The target is the 18 kDa Sin3-associated polypeptide from Euphyllophyta.

Target sequence: MSDGGKRQGGRALPPPPRGPPPPPPSRPRLEPVDREKTCPLLLRVFTKIGGHHSMEDFAVRGKEPKDEVQIYTWKDATLRELTDLVKEVAPAARRRNAKLSFAFVFPDKNGRFKVQEVGKTLSYGNGRLDDGKALAELGFEIGDYLDVAIV

Starting minibinder: SSAERRLARRPNVAVNGKGVSEERLRAVKARFEKMLAEAEPGSYNADQLRRIIEHVDEKIEQVRERRRRRRGREEEEQ

Co-folded model of the target and the binder:
Amino acid sequence: MSDGGKRQGGRALPPPPRGPPPPPPSRPRLEPVDREKTCPLLLRVFTKIGGHHSMEDFAVRGKEPKDEVQIYTWKDATLRELTDLVKEVAPAARRRNAKLSFAFVFPDKNGRFKVQEVGKTLSYGNGRLDDGKALAELGFEIGDYLDVAIV
Amino acid sequence: SSAERRLARRPNVAVNGKGVSEERLRAVKARFEKMLAEAEPGSYNADQLRRIIEHVDEKIEQVRERRRRRRGREEEEQ
Repeated sequence: MSDGGKRQGGRALPPPPRGPPPPPPSRPRLEPVDREKTCPLLLRVFTKIGGHHSMEDFAVRGKEPKDEVQIYTWKDATLRELTDLVKEVAPAARRRNAKLSFAFVFPDKNGRFKVQEVGKTLSYGNGRLDDGKALAELGFEIGDYLDVAIV
Repeated sequence: SSAERRLARRPNVAVNGKGVSEERLRAVKARFEKMLAEAEPGSYNADQLRRIIEHVDEKIEQVRERRRRRRGREEEEQ
């Protein structure tokens, strides 16, 4: 039983069970998806040189930024996989020193779209930064768009 | 083909945008058709795969139509 002062912020874990407990499962670690048997999801990807699109760019349905890329993917897709795919379709992402910032785009409960940064990669990274982070680990939900800033 | 190698290594695939070829789209379609044949009939996955295949077919036709228009203009210029 905790008898210290109250703490706010972050997740509070429950007290461990009696006896030696097994390690709790790591959340948000995702079990690998069997991509040969799991229906993919459609992901709308918007790219911008120099920074993310603003909330206002997504405010009106049907008036999203042009030249979106549509991809089929799975929720275990990592930011490295997505970086390599963006590099196929966006020449700016292929520059030697390019950095990519990933954001999820989704409506809040008031219907206003938010652009929420979730991770960063290097164009020529190899396991660095957030390369190994999967969409699901980063809080992706079906229906979210992906905004990619190429810096 | 190059499109088939990319699909085998990186199953995430763009289905629109510059440089997406009919060859790549047909490889993508074939993969989703195989998944559909193995899916439980009447399941949510089967329904979604059918919609995805229809979407890929639309992209294939868009690429074919662009090619037909380019060929028509080239013949007209002769």

Every structure here is computed, and every statement about binding rests on a prediction rather than a measurement.

## Leu49 to lysine

Does L49K compromise recognition of the target? Yes, predicted recognition is compromised. In the parent sequence, the best design so far, Leu49 on the binder's third helix rests against target Cys39. With lysine, the binder finds no reliable placement, probably because a charged group suits this nonpolar contact poorly. Leucine stays.

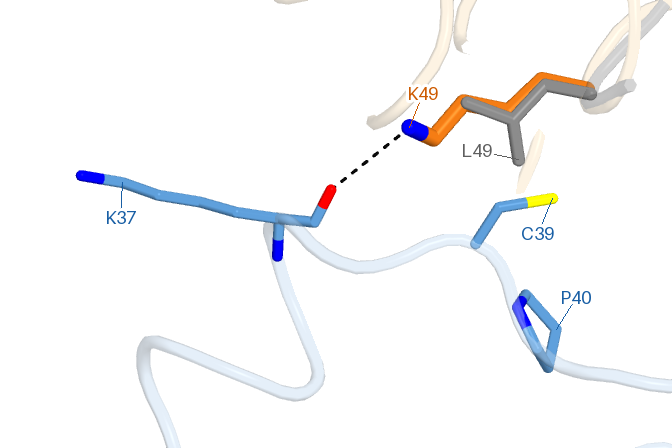
L49K beside target Lys37, Cys39 and Pro40, with the old side chain gray, the new one orange and target residues blue. The close-ups each come from a single predicted structure, whose polar contacts are dashed; only those that persist from model to model count as bonds in the text.

## Ala14 to glutamate

What's the verdict on A14E? Unfavourable, with weaker predicted binding. The binder's loop residue Ala14 grazes target Val69, Gln70, Ile71, Leu85 and Val89, and the variant has no dependable pose. These largely hydrophobic surroundings probably cannot accommodate a longer, charged side chain, so alanine is kept.

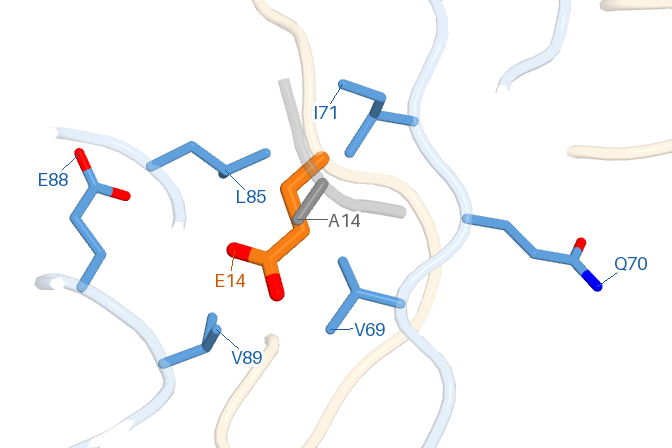
A14E among target Val69, Gln70, Ile71, Leu85 and Val89.

## Val15 to lysine

Does V15K improve binding, or is it a liability? It's a severe liability in the prediction. Binder Val15 forms a backbone-to-backbone hydrogen bond with target Gln70 and lies against Gln70 and Tyr72. With lysine, the docking becomes uncertain. Valine's branched side chain favors an extended backbone, so the edit may undermine both packing and pairing with the target's strand. Valine remains.

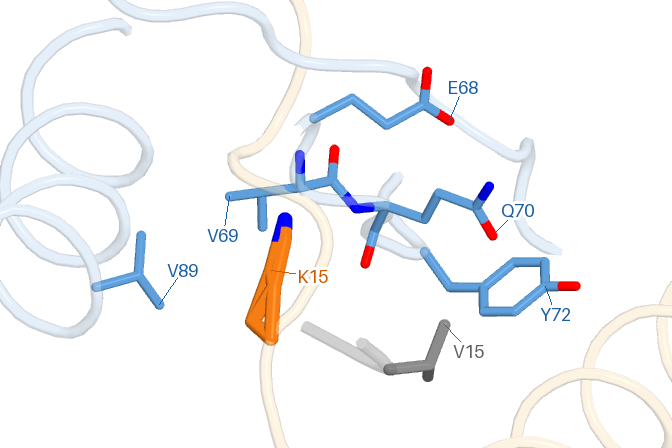
V15K near target Gln70 and Tyr72, with the variant superimposed on the earlier design's pose.

## Lys18 to proline

Does the binder bind the target better with K18P? Yes, it is predicted to bind better. Lys18, in a binder loop, has no lasting target contact, and proline only brushes target Val89. Elsewhere, binder Arg10 trades its salt bridge with target Glu88 for a backbone hydrogen bond to target Arg35, and binder Pro11 leaves target Trp74. Proline may help by stiffening the loop. K18P enters the parent sequence.

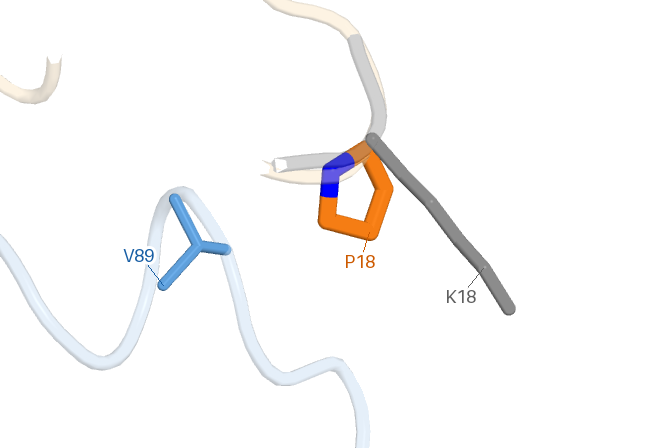
K18P next to target Val89.

## Leu49 to isoleucine

Does L49I compromise recognition of the target? No, predicted recognition is essentially unaffected. Isoleucine sits against target Cys39 as leucine does, and binder Ile52 now reaches Cys39 too. Together with the lysine result, this suggests that hydrophobic character matters more here than exact branching. The parent sequence keeps leucine.

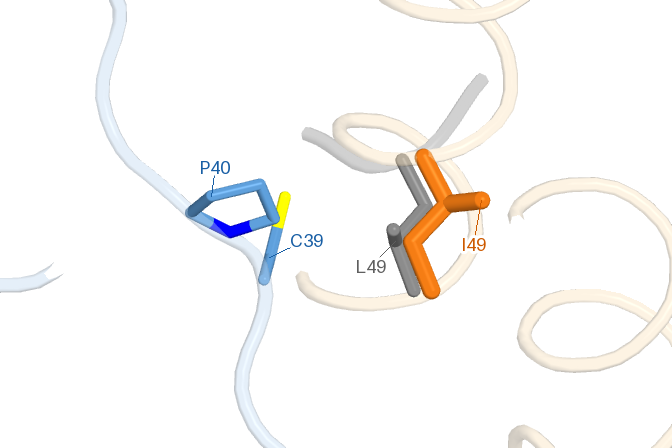
L49I beside target Cys39 and Pro40.

## Leu7 to lysine, Gln48 to tyrosine

What's the verdict on L7K+Q48Y? Unfavourable: modelled binding weakens. In the binder's loop, Leu7 skims target Glu36, whereas lysine holds no contact. On the third helix, Tyr48 preserves glutamine's contact with target Cys39, adds packing against Pro20 and hydrogen-bonds to the Pro40 backbone. These added contacts don't explain the decline, and neither edit can be blamed alone. Both are dropped.

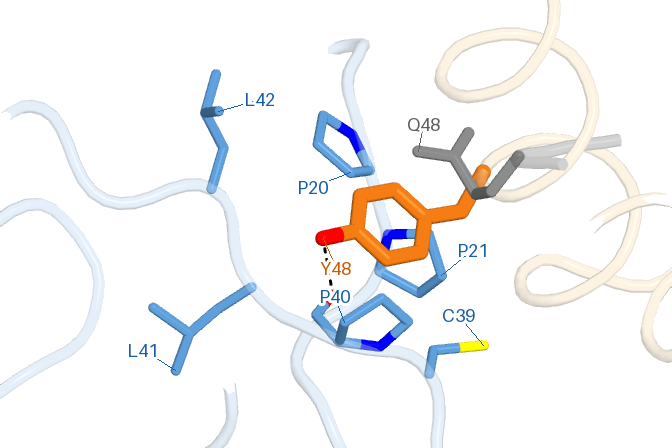
Q48Y near target Pro20, Cys39 and Pro40.

## Arg24 to histidine

Does R24H improve binding, or is it a liability? Neither; it's predicted to be neutral. Arg24, on the binder's second helix, forms a salt bridge with target Glu88 that the shorter, mostly uncharged histidine loses. Binder Arg10 picks up Glu88 instead, giving up its backbone bond to target Arg35, which may compensate. Arg24 is retained.

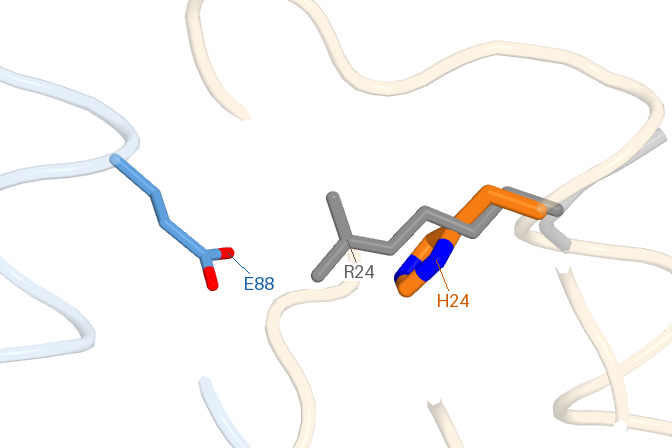
R24H and target Glu88.

## Phe32 to alanine, Leu49 to methionine

Does the binder bind the target better with F32A+L49M? No, it is predicted to bind far worse. In the parent sequence, Phe32 on the second helix covers target Pro40 and Tyr72, while Leu49 meets target Cys39. The variant settles into no convincing pose. Removing the aromatic ring plausibly leaves a hydrophobic gap, although the flexible methionine could also contribute. Neither edit is kept.

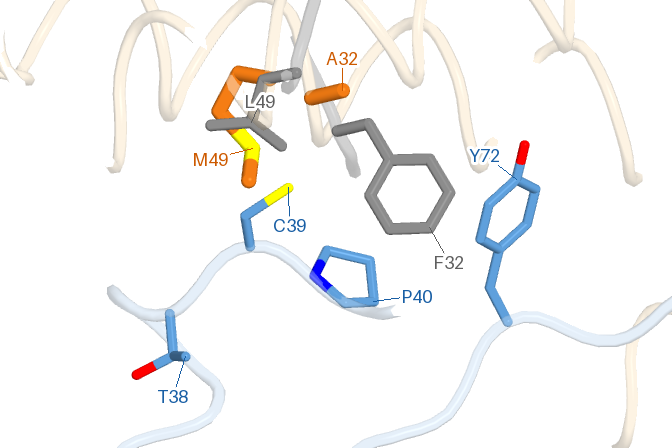
F32A+L49M near target Cys39, Pro40 and Tyr72, with the variant overlaid on the earlier design's pose.

## Asn12 to aspartate

Does N12D compromise recognition of the target? Yes, computed recognition suffers. The binder's loop residue Asn12 lies against target Thr73 and hydrogen-bonds to it. Aspartate loses both interactions and touches target Trp74 instead. Though similar in size, it lacks asparagine's side-chain hydrogen-bond donor and brings negative charge near target Glu81, either of which could account for the loss. The edit is discarded.

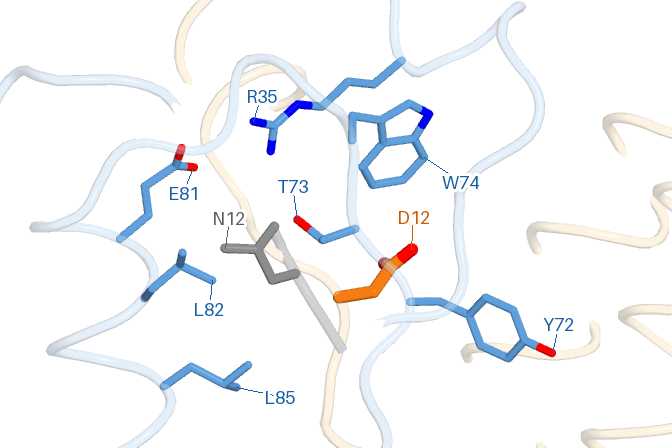
N12D near target Thr73, Trp74 and Glu81.

## Asn12 to arginine, His55 to tryptophan

What's the verdict on N12R+H55W? Strongly unfavourable, with much weaker predicted binding. Asn12 normally bonds to target Thr73, while His55, on the binder's third helix, nestles against target Leu42 and Tyr72 and hydrogen-bonds to Gln70 and Tyr72. No trustworthy complex emerges for the variant. Both replacements are bulkier and could disrupt close polar contacts, but their effects cannot be separated. The parent sequence stands.

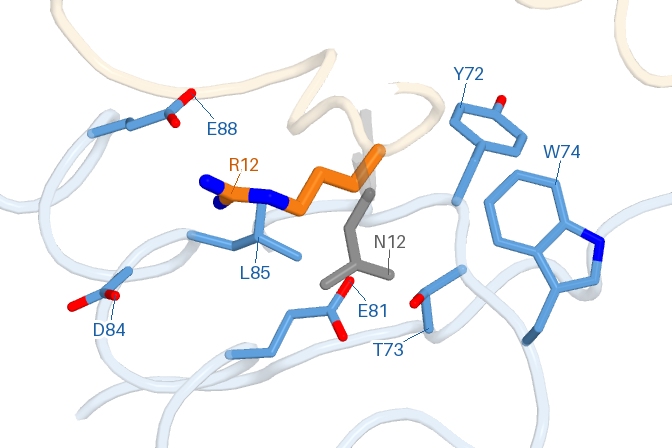
N12R near target Thr73, Glu81, Asp84 and Leu85.

## Leu7 to glutamate

Does L7E improve binding, or is it a liability? It's a predicted liability. Binder Leu7 makes only a glancing contact with target Glu36, and glutamate makes no steady one. Repulsion between the acids is possible, but so small a contact change explains little. Leucine stays, since both variants with a charge here have fared worse.

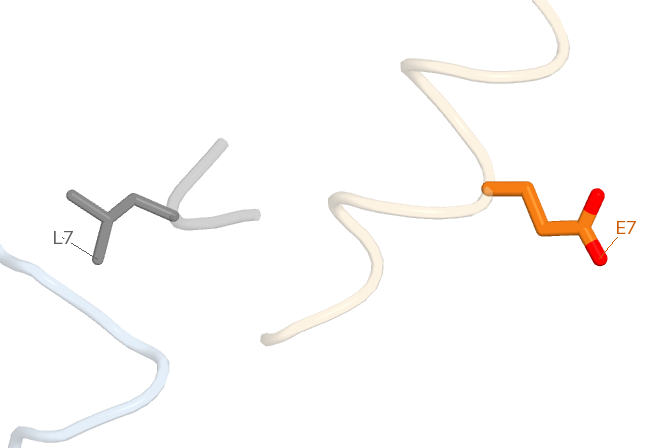
L7E with the earlier binder superimposed on the new pose, and no target residue near enough to be drawn.

## Gln48 to arginine

Does the binder bind the target better with Q48R? Yes, modelled binding is better. Arginine keeps glutamine's packing against target Cys39 and adds a hydrogen bond to the Pro40 backbone. Meanwhile, binder Arg10 switches from target Arg35 back to Glu88, and binder Pro11 regains target Trp74. A long, flexible donor seems to suit this spot, though Tyr48 also bonded to that backbone in a variant that fared worse. Q48R is carried forward.

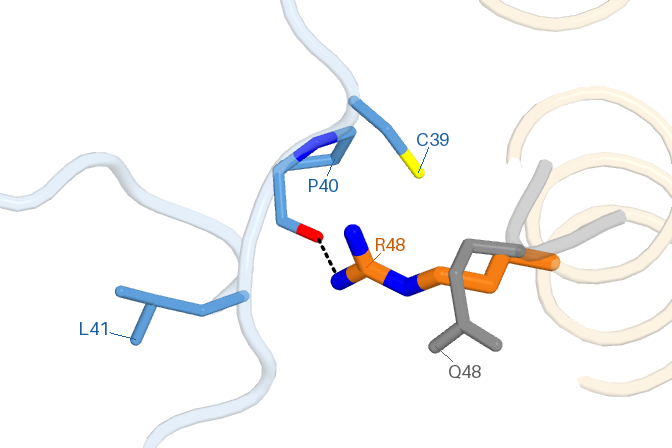
Q48R beside target Cys39, Pro40 and Leu41.

## Asn12 to serine

Does N12S compromise recognition of the target? No, predicted recognition improves. In the current parent sequence, Asn12 merely leans on target Thr73 and Leu85. Serine fits against target Thr73 and Glu81, hydrogen-bonds to both, and also bonds to Glu81 through its backbone. A small, neutral donor apparently fits where aspartate does not.

The neighboring loop shifts too: binder Arg10 leaves target Glu88 to bond through its backbone to Arg35 and rest on Glu36, while binder Pro11 releases target Trp74. N12S joins the parent sequence.

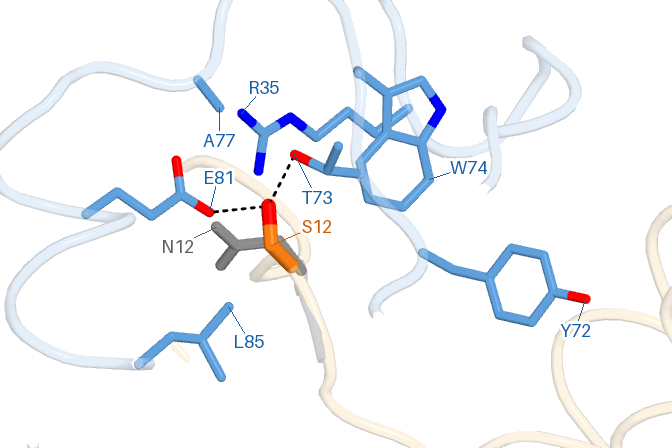
N12S near target Thr73, Glu81 and Leu85.

## Ala8 to aspartate

What's the verdict on A8D? Neutral, with predicted binding about the same. Neither residue at this binder loop position keeps contact with the target, so the new charge probably faces solvent. Binder Arg10 gains contact with target Trp74 to no evident benefit, and Ala8 remains.

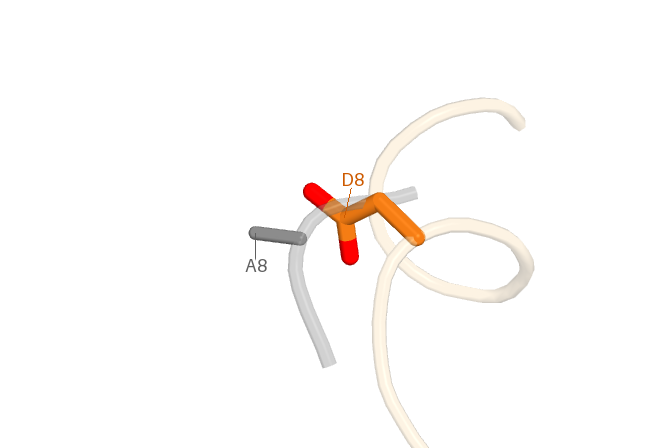
A8D, with no target residue close enough to appear.

## Asn16 to lysine

Does N16K improve binding, or is it a liability? Neither; the prediction hardly moves. Asn16, in the binder's loop, hydrogen-bonds to the backbones of target Glu68 and Gln70 and touches Val69. Lysine instead packs against Gln70 and pairs with it backbone to backbone. Keeping a hold on this strand may be enough. Asparagine is kept.

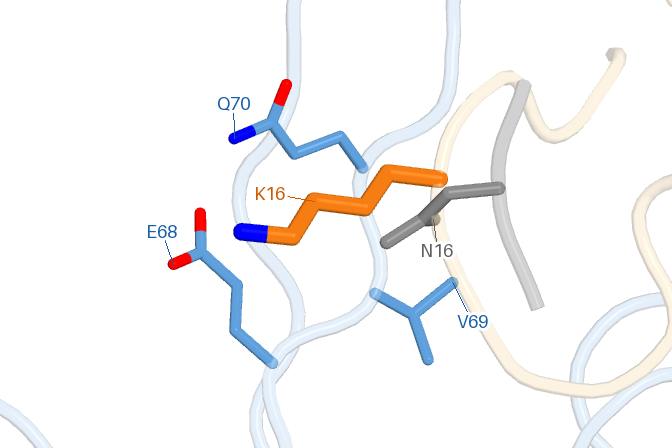
N16K alongside target Glu68, Val69 and Gln70.

## Arg10 to proline, Phe32 to isoleucine

Does the binder bind the target better with R10P+F32I? Yes, the prediction is for better binding. Pro10 loses arginine's salt bridge with target Glu36 but preserves the backbone bond to Arg35 and the packing against both. Ile32 keeps target Pro40 while giving up Tyr72. Elsewhere, binder Met35 gains contact with target Glu36, and binder Pro18 leaves target Val89.

Proline may steady a loop that has been switching partners, and isoleucine may supply enough hydrophobic bulk, but neither can be credited alone. Both enter the parent sequence.

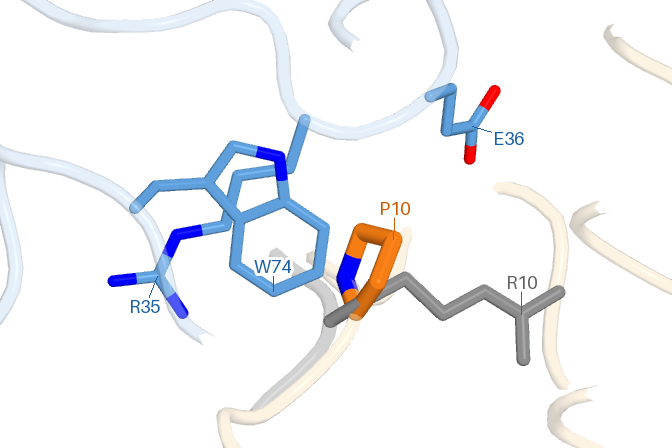
R10P near target Arg35, Glu36 and Trp74.

## Ala8 to aspartate, Pro11 to histidine

Does A8D+P11H compromise recognition of the target? No, computed recognition is much the same. Before and after, binder position 8 just brushes target Glu36, and position 11 skims target Arg35, Trp74 and Glu81. Binder Pro10 gains packing against Trp74. Both edited loop positions appear peripheral, and neither edit is adopted.

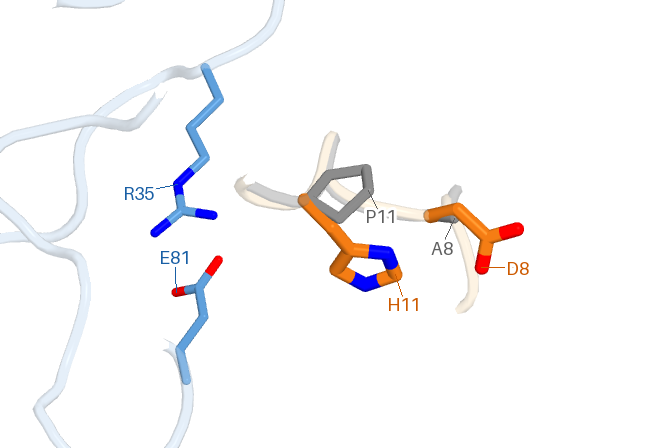
A8D+P11H with target Arg35 and Glu81.

## Glu38 to arginine

What's the verdict on E38R? Neutral: expected binding is about unchanged. Glu38, on the binder's second helix, has no persistent target partner, whereas arginine reaches the backbone of target Glu36. An exposed hydrogen bond like this may barely repay the cost of displacing water and restraining a long side chain. Glutamate stays.

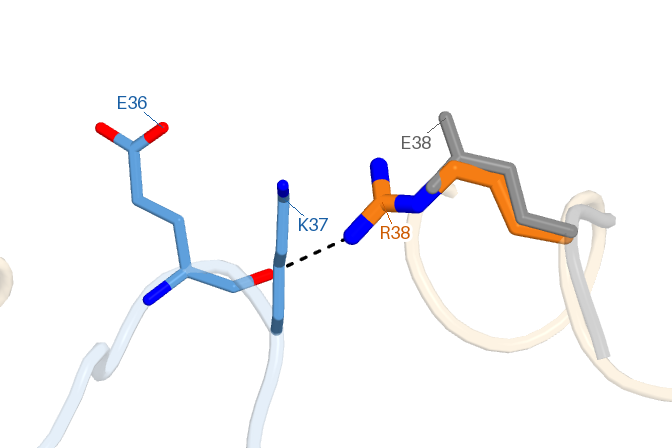
E38R near target Glu36 and Lys37.

## Ala8 to aspartate, Asn45 to leucine

Does A8D+N45L improve binding, or is it a liability? Neither; it's neutral in the model. Asp8, like alanine, only grazes target Glu36. On the binder's third helix, Leu45 turns asparagine's faint touch on target Cys39 into real packing. That may add little because binder Arg48 and Leu49 already cover the cysteine. The parent sequence is unchanged.

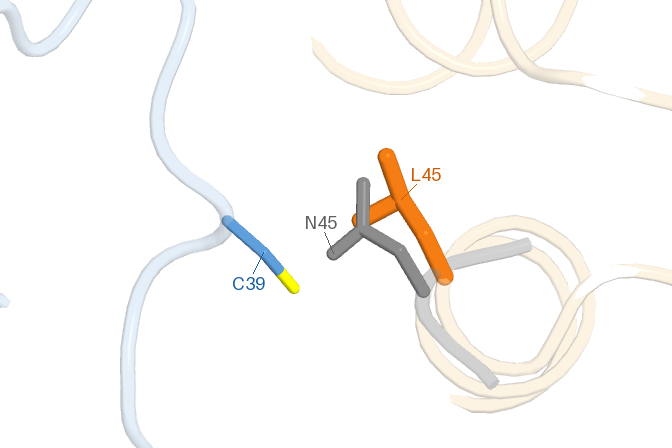
N45L beside target Cys39.

## What the target wants

The best design overall carries R10P+N12S+K18P+F32I+Q48R. It is predicted to bind far better than the starting design, with a confidently modelled interface.

Final sequence: SSAERRLARPPSVAVNGPGVSEERLRAVKARIEKMLAEAEPGSYNADRLRRIIEHVDEKIEQVRERRRRRRGREEEEQ

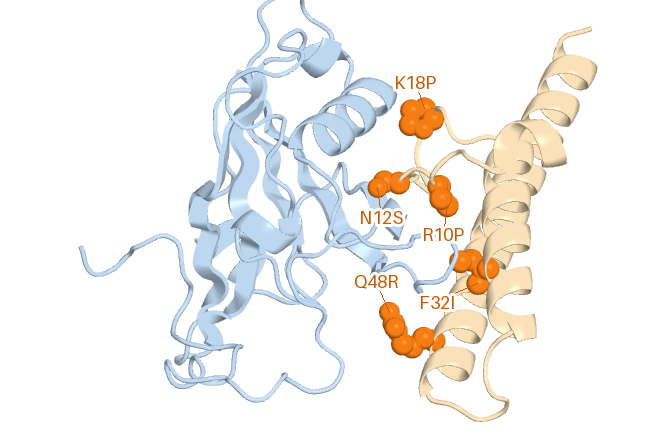
The whole final complex, with the target pale blue, the binder pale orange and side chains that differ from the start shown as orange spheres.

The predictions favor an extended binder loop running along the target's strand, with Val13 and Val15 pairing backbones with target Tyr72 and Gln70, and Asn16 bonding to the Glu68 and Gln70 backbones. Position 12 does best with a small, neutral donor, serine, for target Thr73 and Glu81. Alanine at 14 and valine at 15 are preferred over the charged replacements tried. Proline is favored at 18 and, alongside Ile32, at 10, where the backbone holds target Arg35.

On the helices, the predictions favor hydrophobic side chains against target Cys39, Pro40 and Tyr72: isoleucine or phenylalanine at 32, leucine or isoleucine at 49, and the untested Ile52. Arginine is preferred at 48, although its bond to the Pro40 backbone is absent from the final model. Binder His55 and Lys59 supply hydrogen bonds to target Gln70, with His55 also engaging Tyr72. Binder Arg9 and Arg24 form salt bridges with target Asp76 and Glu88, respectively, though the latter appears replaceable.

The predictions disfavor acids at binder positions 7, 12 and 14, and lysine at 15 or 49. They also caution against shrinking 32 to alanine or enlarging 12 and 55, although those edits were tried only in pairs. Extra contacts at the rim, as at 38 and 45, bring no clear predicted gain.